# Side-chain edits in a nanobody against a DUF2188 protein

The starting design is a nanobody that meets its target almost entirely through the CDR3 loop. The target, possibly one domain of a longer chain, is a DUF2188 domain-containing protein from Actinomycetes. All structures and binding effects described here are computed, not measured.

Target sequence: MEGDVETLYENQLWKNRVEGHQRAANTAKSRAEAVKTGRHMAKARRSVHTVRAEDGTVASRDDYRTSRRGVPLPLE

Starting nanobody: QVQLVESGGGLVQAGGSLRLSCAASGRGASSYSMGWFRQAQGKEREFVATISAISGRTYYTNSVKGRFTISRDDATNTVYLQMNSLKPEDTAIYYCAALPLFAGVYLDPELSAAYWGQGTQVTVSS

Backbone model:
């Protein structure tokens, strides 16, 4: 959905992308830094935060649409 | 959770001055870097100025350098934008934003903001 945040590994960097925008919002060498930043972004946007592993599989999904505490969602 | 409330906007003649305020409240508010953005009618929102929560270092977009000053009062968690020598092209809605501390390679401040204020209108008449 538009505004959803995806943390992914691409071109040897961890990136956060926002659905509806083609450019990465931020990039980092550390997975932990990217995940933390992506979580802040999803909370601010009241959207879903998806974190992918290096191999592209979904590692977690958290729903911040109704609460900043969030609710885990089923994996893909 | 951080809330940001902008104030100080209004109508001013070219050459005049305004001071915008952004009051930040909530848990952890003092730990965010703060920034000002603006959006003129029909244009994309653009970066204006930031102040680092860690170093206090400031950064400005080229069109406001020498005219605008961002500052922060840590005792009240309030960030200010002093706008001098105002021009009609400064007319916009001005937004305060809280930016995550980021130890990474690249960060787009607008896409990466953790909190946004509601905005305050600044209108500069010729």
């Amino acid at each position: 959905m538009e505004g959803d945040v995806e943390t992914l590994y691409e071109n040897q960097l961890w990136k956060n992308r926002v659905e509806g925008h083609q450019r990465a919002a931020n990039t980092a060498k550390s997975r932990a830094e990217a995940v933390k930043t992506g979580r802040h972004m999803a909370k601010a946007r009241r959207s879903v935060h998806t974190v992918r592993a290096e191999d592209g599989t979904v590692a977690s999904r958290d729903d911040y649409r109704t609460s900043r505490r969030g609710v885990p969602l089923p994996l893909e | 959770q951080v809330q940001l409330v902008e104030s100080g906007g209004g109508l001013v003649q070219a050459g005049g001055s305004l001071r915008l305020s952004c009051a930040a409240s909530g848990r952890g508010a003092s730990s965010y870097s703060m920034g000002w953005f603006r959006q003129a009618q029909g244009k994309e929102r653009e970066f204006v100025a930031t102040i680092s929560a860690i170093s206090g270092r400031t950064y400005y977009t080229n069109s406001v350098k020498g005219r605008f000053t961002i500052s922060r009062d840590d005792a009240t968690n309030t960030v200010y934008l002093q706008m001098n020598s105002l021009k009609p092209e400064d007319t916009a809605i001005y937004y305060c934003a809280a930016l995550p501390l980021f130890a990474g390679v690249y960060l787009d401040p607008e896409l990466s903001a953790a909190y946004w204020g509601q905005g305050t209108q600044v209108t500069v008449s010729s």

Residues are numbered sequentially along each chain, without an antibody numbering scheme. The binder's V105, Y106 and D108 form backbone hydrogen bonds with a target strand at T27 and A25, and D108 also makes a salt bridge to target R23. Binder F102 lies between that strand and a helix carrying E33 and T37. Binder L111 rests against target H21, R23 and A25, while binder Q1 and Y115 reach target R68.

Each variant is compared with the parent, the best design up to that point.

## 1. F102→W + G104→S

With F102→W + G104→S, both in CDR3, predicted binding is greatly reduced. In the parent, F102 bridges the target's strand and helix, and G104 grazes target T27 and A28. The variant has no reliable modelled placement. Both edits add bulk, but this pairing cannot tell their effects apart.

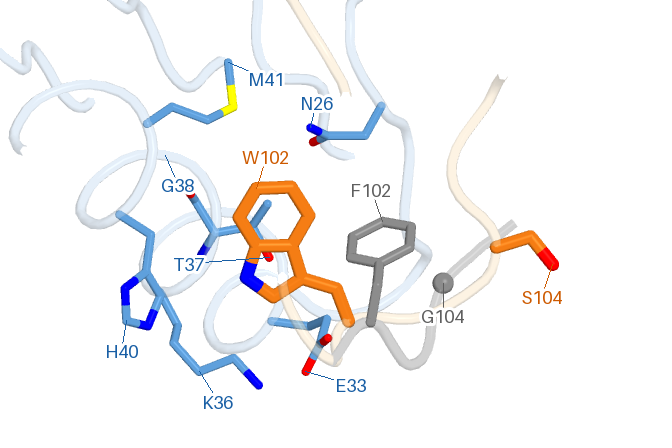
F102→W + G104→S overlaid on the parent's pose near target N26, E33 and T37, with old side chains gray, new ones orange and target residues blue. Throughout, dashed lines are the polar contacts of just the one model drawn; only those that persist from model to model count as bonds in the text.

## 2. G104→S

G104→S alone makes a much poorer predicted binder, again without a dependable pose. Glycine has no side chain and can adopt backbone angles that other residues disfavor. Serine may therefore crowd target T27 and A28 or distort the loop.

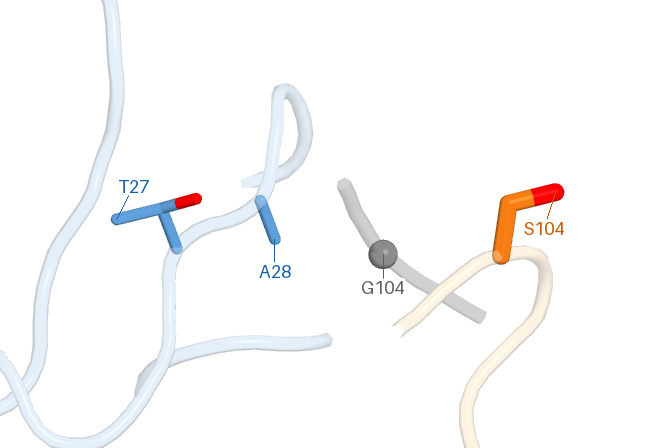
G104→S superimposed on the parent's pose beside target T27 and A28.

## 3. D108→E + Y115→S

D108→E + Y115→S sharply reduces predicted binding, and the complex cannot be modelled with confidence. Glutamate keeps the charge that pairs with target R23 but is longer, while serine removes the CDR3 ring that lies against target R68. Either could be responsible.

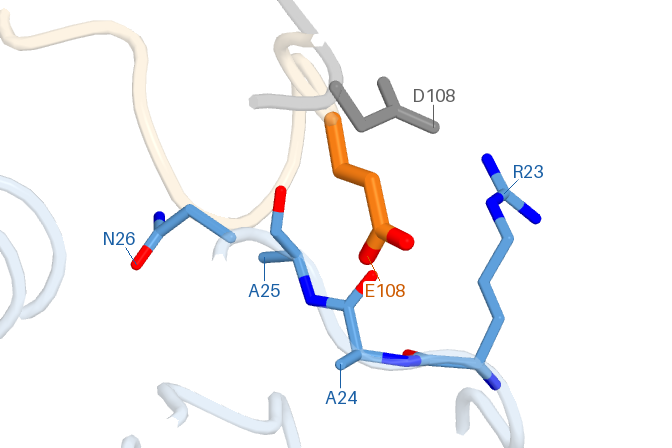
D108→E overlaid on the parent's pose near target R23 and A25.

## 4. L107→V + A114→L

L107→V + A114→L gives a much better predicted binder and becomes the parent. Where A114 only brushes the target, leucine settles against H40, M41 and A44, a helix surface suited to a larger nonpolar group. V107 keeps the contact with target N26, adds R23 and forms a backbone hydrogen bond to A25, although binder Y106 loses its bonds to T27.

Valine's preference for extended backbones and leucine's extra packing may both help; their separate shares are unknown.

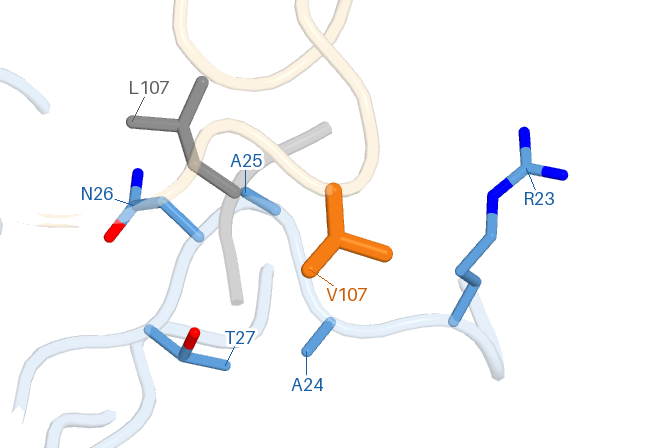
L107→V beside target R23, A25 and N26, with the old binder superimposed on the new pose.

## 5. S52→G + F102→W

Predicted binding is reduced by S52→G + F102→W. Position 52, in CDR2, has no persistent target contact in either form. W102 touches target E33 and K36 but gives up the strand and T37, and binder A103 loses its hydrogen bond to E33. The larger ring may fit poorly, though an indirect effect of G52 is possible.

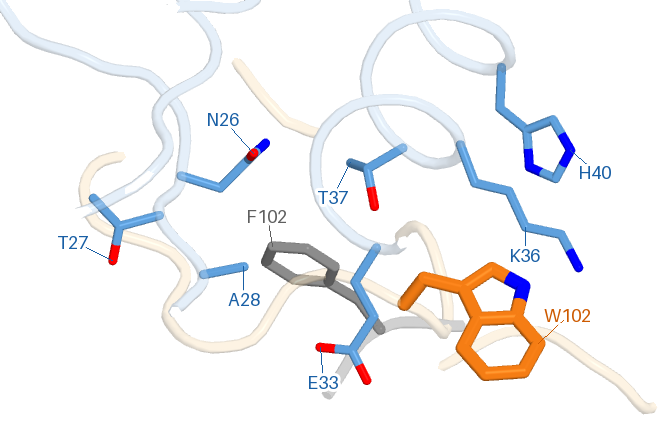
F102→W among target N26, E33, K36 and T37.

## 6. F102→R

F102→R yields a far poorer predicted binder. Arginine only skims target E33 and T37, forming no salt bridge despite the nearby acid. A flexible, charged chain seems a poor substitute for the flat, nonpolar phenyl ring.

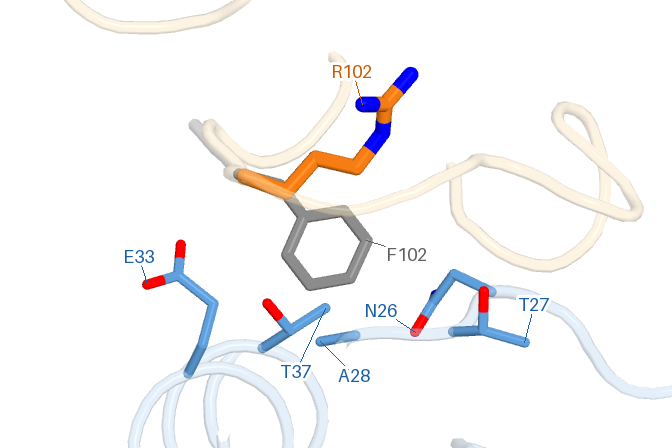
F102→R with target N26, T27, A28, E33 and T37.

## 7. S52→G + V105→Q

The variant S52→G + V105→Q is a poorer predicted binder. In CDR3, Q105 retains valine's backbone hydrogen bond to target T27, and position 52 stays clear of the target. The contacts do not explain the decline.

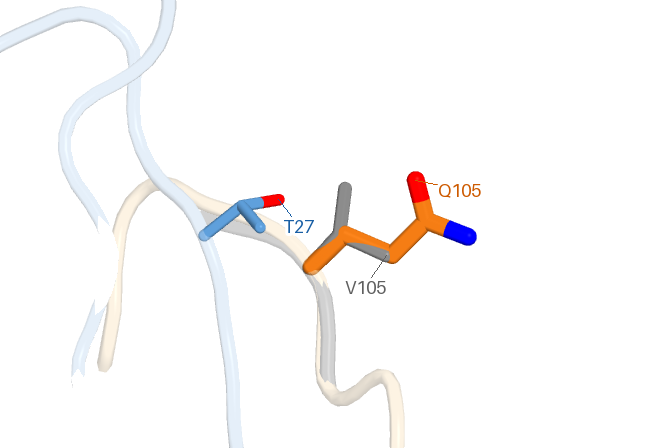
V105→Q next to target T27.

## 8. F102→S + L111→I

Under F102→S + L111→I, predicted binding is reduced. I111 keeps leucine's contacts with target H21, A25 and R45 and adds V18. S102, however, loses the ring's packing and scarcely reaches target E33 and T37. That loss is the likelier cause, though the edits are not separated.

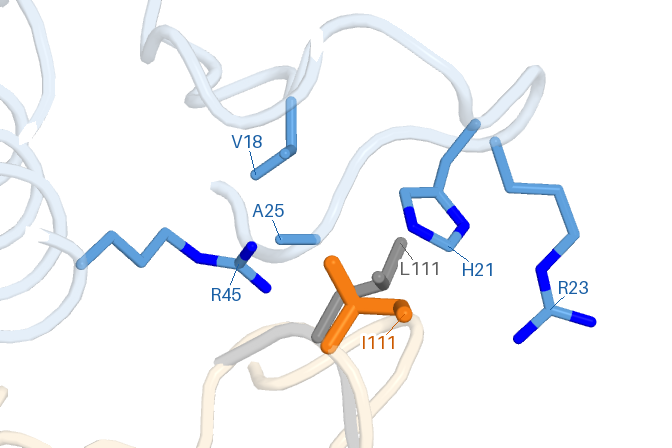
L111→I among target V18, H21, A25 and R45.

## 9. P100→Y

P100→Y improves predicted binding and is carried forward. This CDR3 proline touches target T37, whereas tyrosine extends to H40 as well, plausibly because its broad ring covers more of the helix.

The neighboring contacts shift too. Binder L101 meets target N26, and F102 trades N26 and A28 for K36 and a backbone hydrogen bond to T37. Binder A103 loses its bond to E33. Some of the benefit may come from this rearrangement.

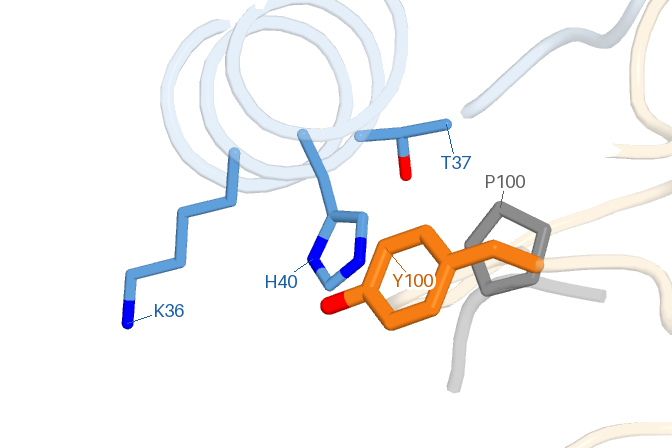
P100→Y beside target K36, T37 and H40.

## 10. F102→W + V105→Q

F102→W + V105→Q is a much poorer predicted binder, with no trustworthy pose. The parent's F102 sits against target E33 and K36, and V105 bonds to the T27 backbone. Tryptophan may be too large here, but both edits have accompanied declines before, so the cause is uncertain.

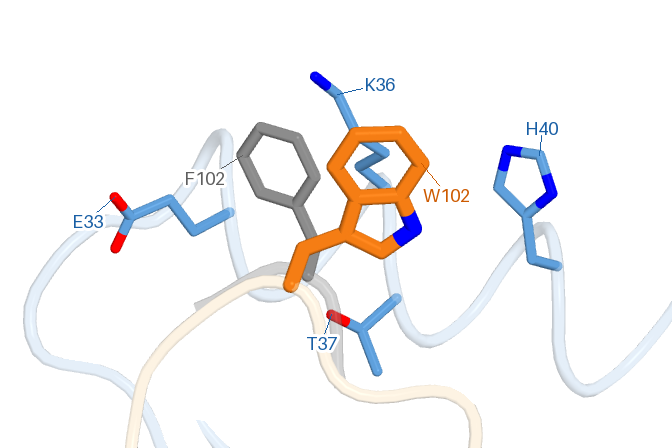
F102→W near target E33, K36, T37 and H40.

## 11. G104→S

On the current parent, G104→S greatly reduces predicted binding and leaves the placement uncertain. The glycine still makes only glancing contact with target T27 and A28. As in variant 2, its value probably lies in its small size or backbone freedom.

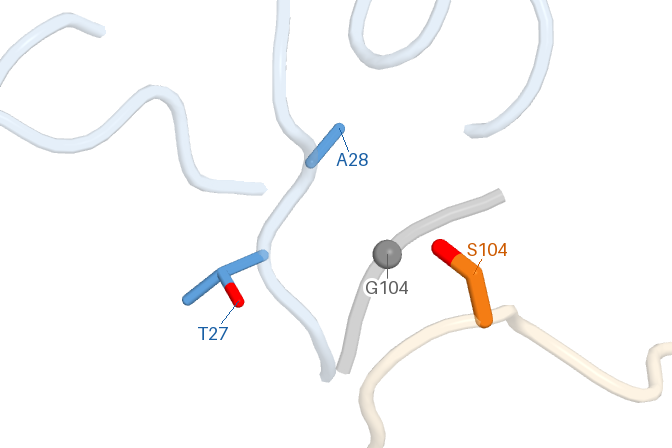
G104→S beside target T27 and A28.

## 12. Y100→K + L114→S

Predicted binding falls steeply with Y100→K + L114→S, and no convincing complex emerges. Together, Y100 and L114 cover the target helix at T37, H40, M41 and A44. A charged chain and a small polar one probably cannot replace that packing, though neither edit can be singled out.

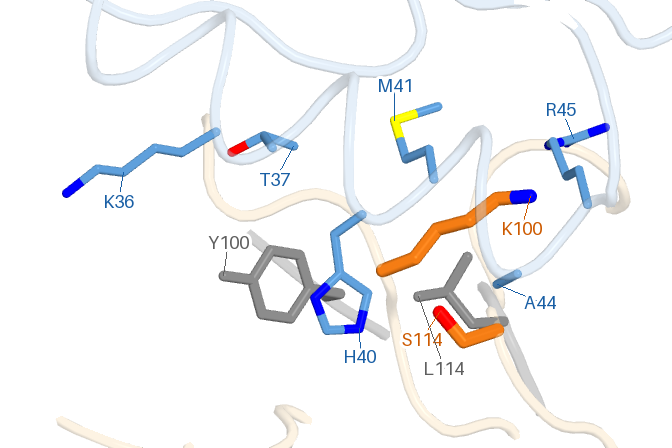
Y100→K + L114→S overlaid on the parent's pose along target T37, H40, M41 and A44.

## 13. D108→K + L111→N

D108→K + L111→N produces a far poorer predicted binder whose position is unresolved. In the parent, D108 bonds to the target's A25 backbone and L111 leans on H21 and A25. Lysine brings positive charge near target R23, and asparagine makes a nonpolar contact polar. Either might unsettle this end of the interface.

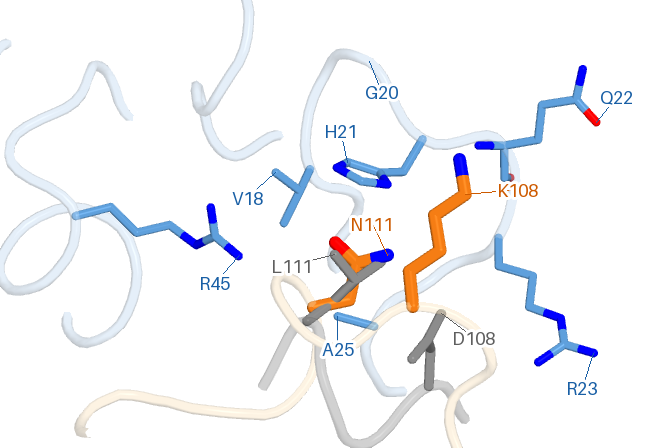
D108→K + L111→N superimposed on the parent's pose near target H21, R23, A25 and R45.

## 14. V105→Q

With V105→Q alone, predicted binding is essentially unchanged, and the parent keeps valine. The hydrogen bond to target T27 survives, as it needs only the backbone. This tolerance points toward S52→G as the liability in variant 7, albeit on a different parent, and toward F102→W in variant 10.

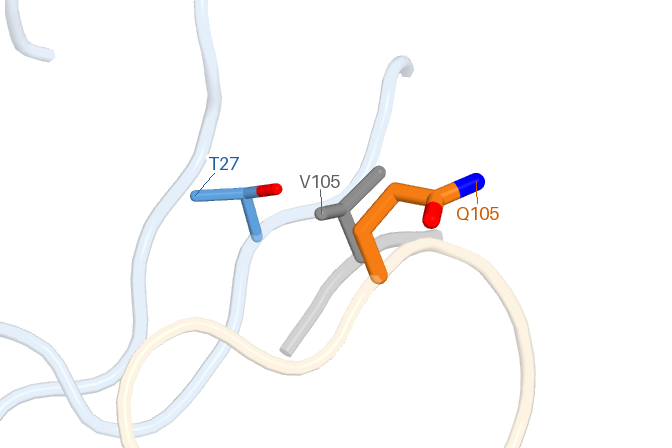
V105→Q alongside target T27.

## 15. Y32→K

Y32→K leaves predicted binding greatly reduced. This CDR1 tyrosine hydrogen-bonds to target H40, while lysine makes no lasting target contact. The lost bond probably matters, and the ring may also help support CDR3.

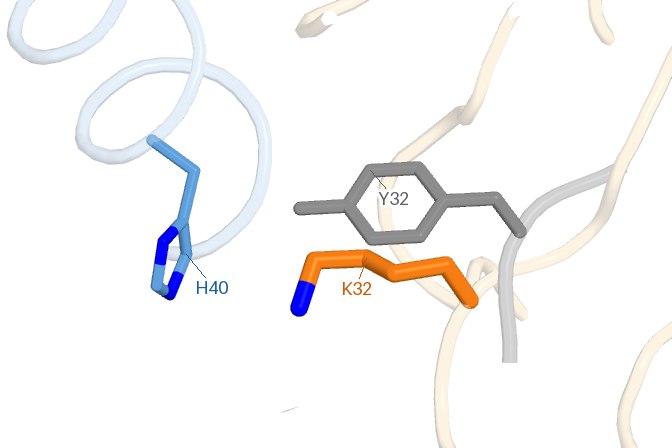
Y32→K near target H40.

## 16. L114→D

The L114→D variant is a much poorer predicted binder. Leucine's contacts with target H40, M41 and A44 disappear, and aspartate makes no stable ones in their place. A short, charged side chain is costly to shield from water, which likely makes it unsuitable for this largely nonpolar patch.

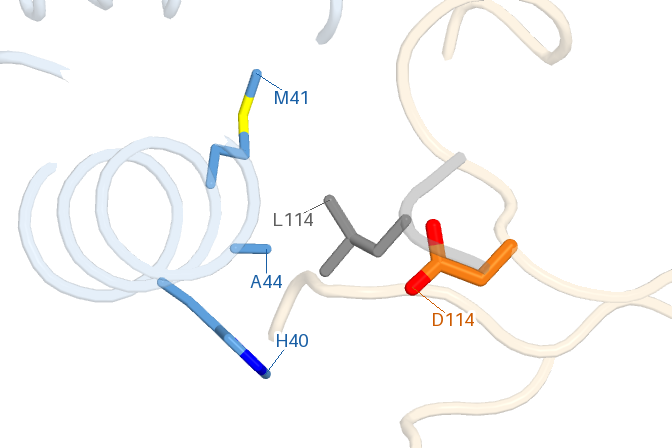
L114→D facing target H40, M41 and A44.

## The best design and what the target wants

The best design is variant 9, which carries P100→Y + L107→V + A114→L. It is a much better predicted binder than the start, and its interface is modelled with confidence.

Final nanobody: QVQLVESGGGLVQAGGSLRLSCAASGRGASSYSMGWFRQAQGKEREFVATISAISGRTYYTNSVKGRFTISRDDATNTVYLQMNSLKPEDTAIYYCAALYLFAGVYVDPELSALYWGQGTQVTVSS

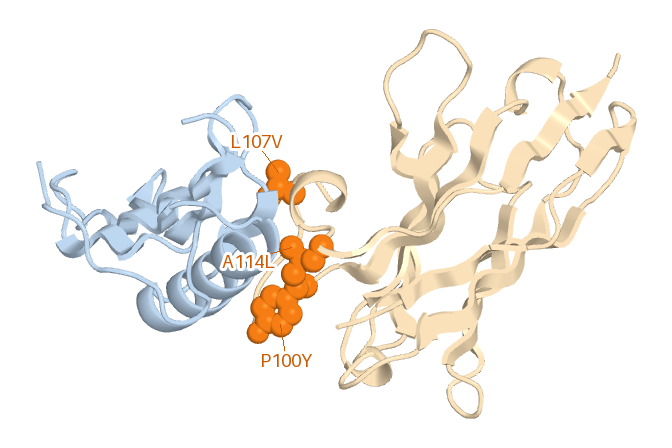
The whole final complex, with the target pale blue, the binder pale orange and side chains that differ from the start as orange spheres.

The predictions favor a binder that pairs its backbone with the target strand and covers the adjacent helix with aromatic and nonpolar groups. On the helix, they favor binder Y100 against T37 and H40, F102 against E33 and K36, L114 against H40, M41 and A44, and Y32 hydrogen-bonded to H40.

Along the strand, binder V105, V107 and D108 supply backbone hydrogen bonds, and S112 bonds to target A25 and N26. Position 105 accepts glutamine, while 104 is best left as glycine. Keeping an acid at 108 and a nonpolar residue at 111 is the cautious choice, although neither position is tested alone.

The clearest things to avoid are serine at 104, arginine at 102, lysine at 32 and aspartate at 114. Tryptophan or serine at 102 and glycine at 52 also look unfavorable, but that evidence comes only from combined edits.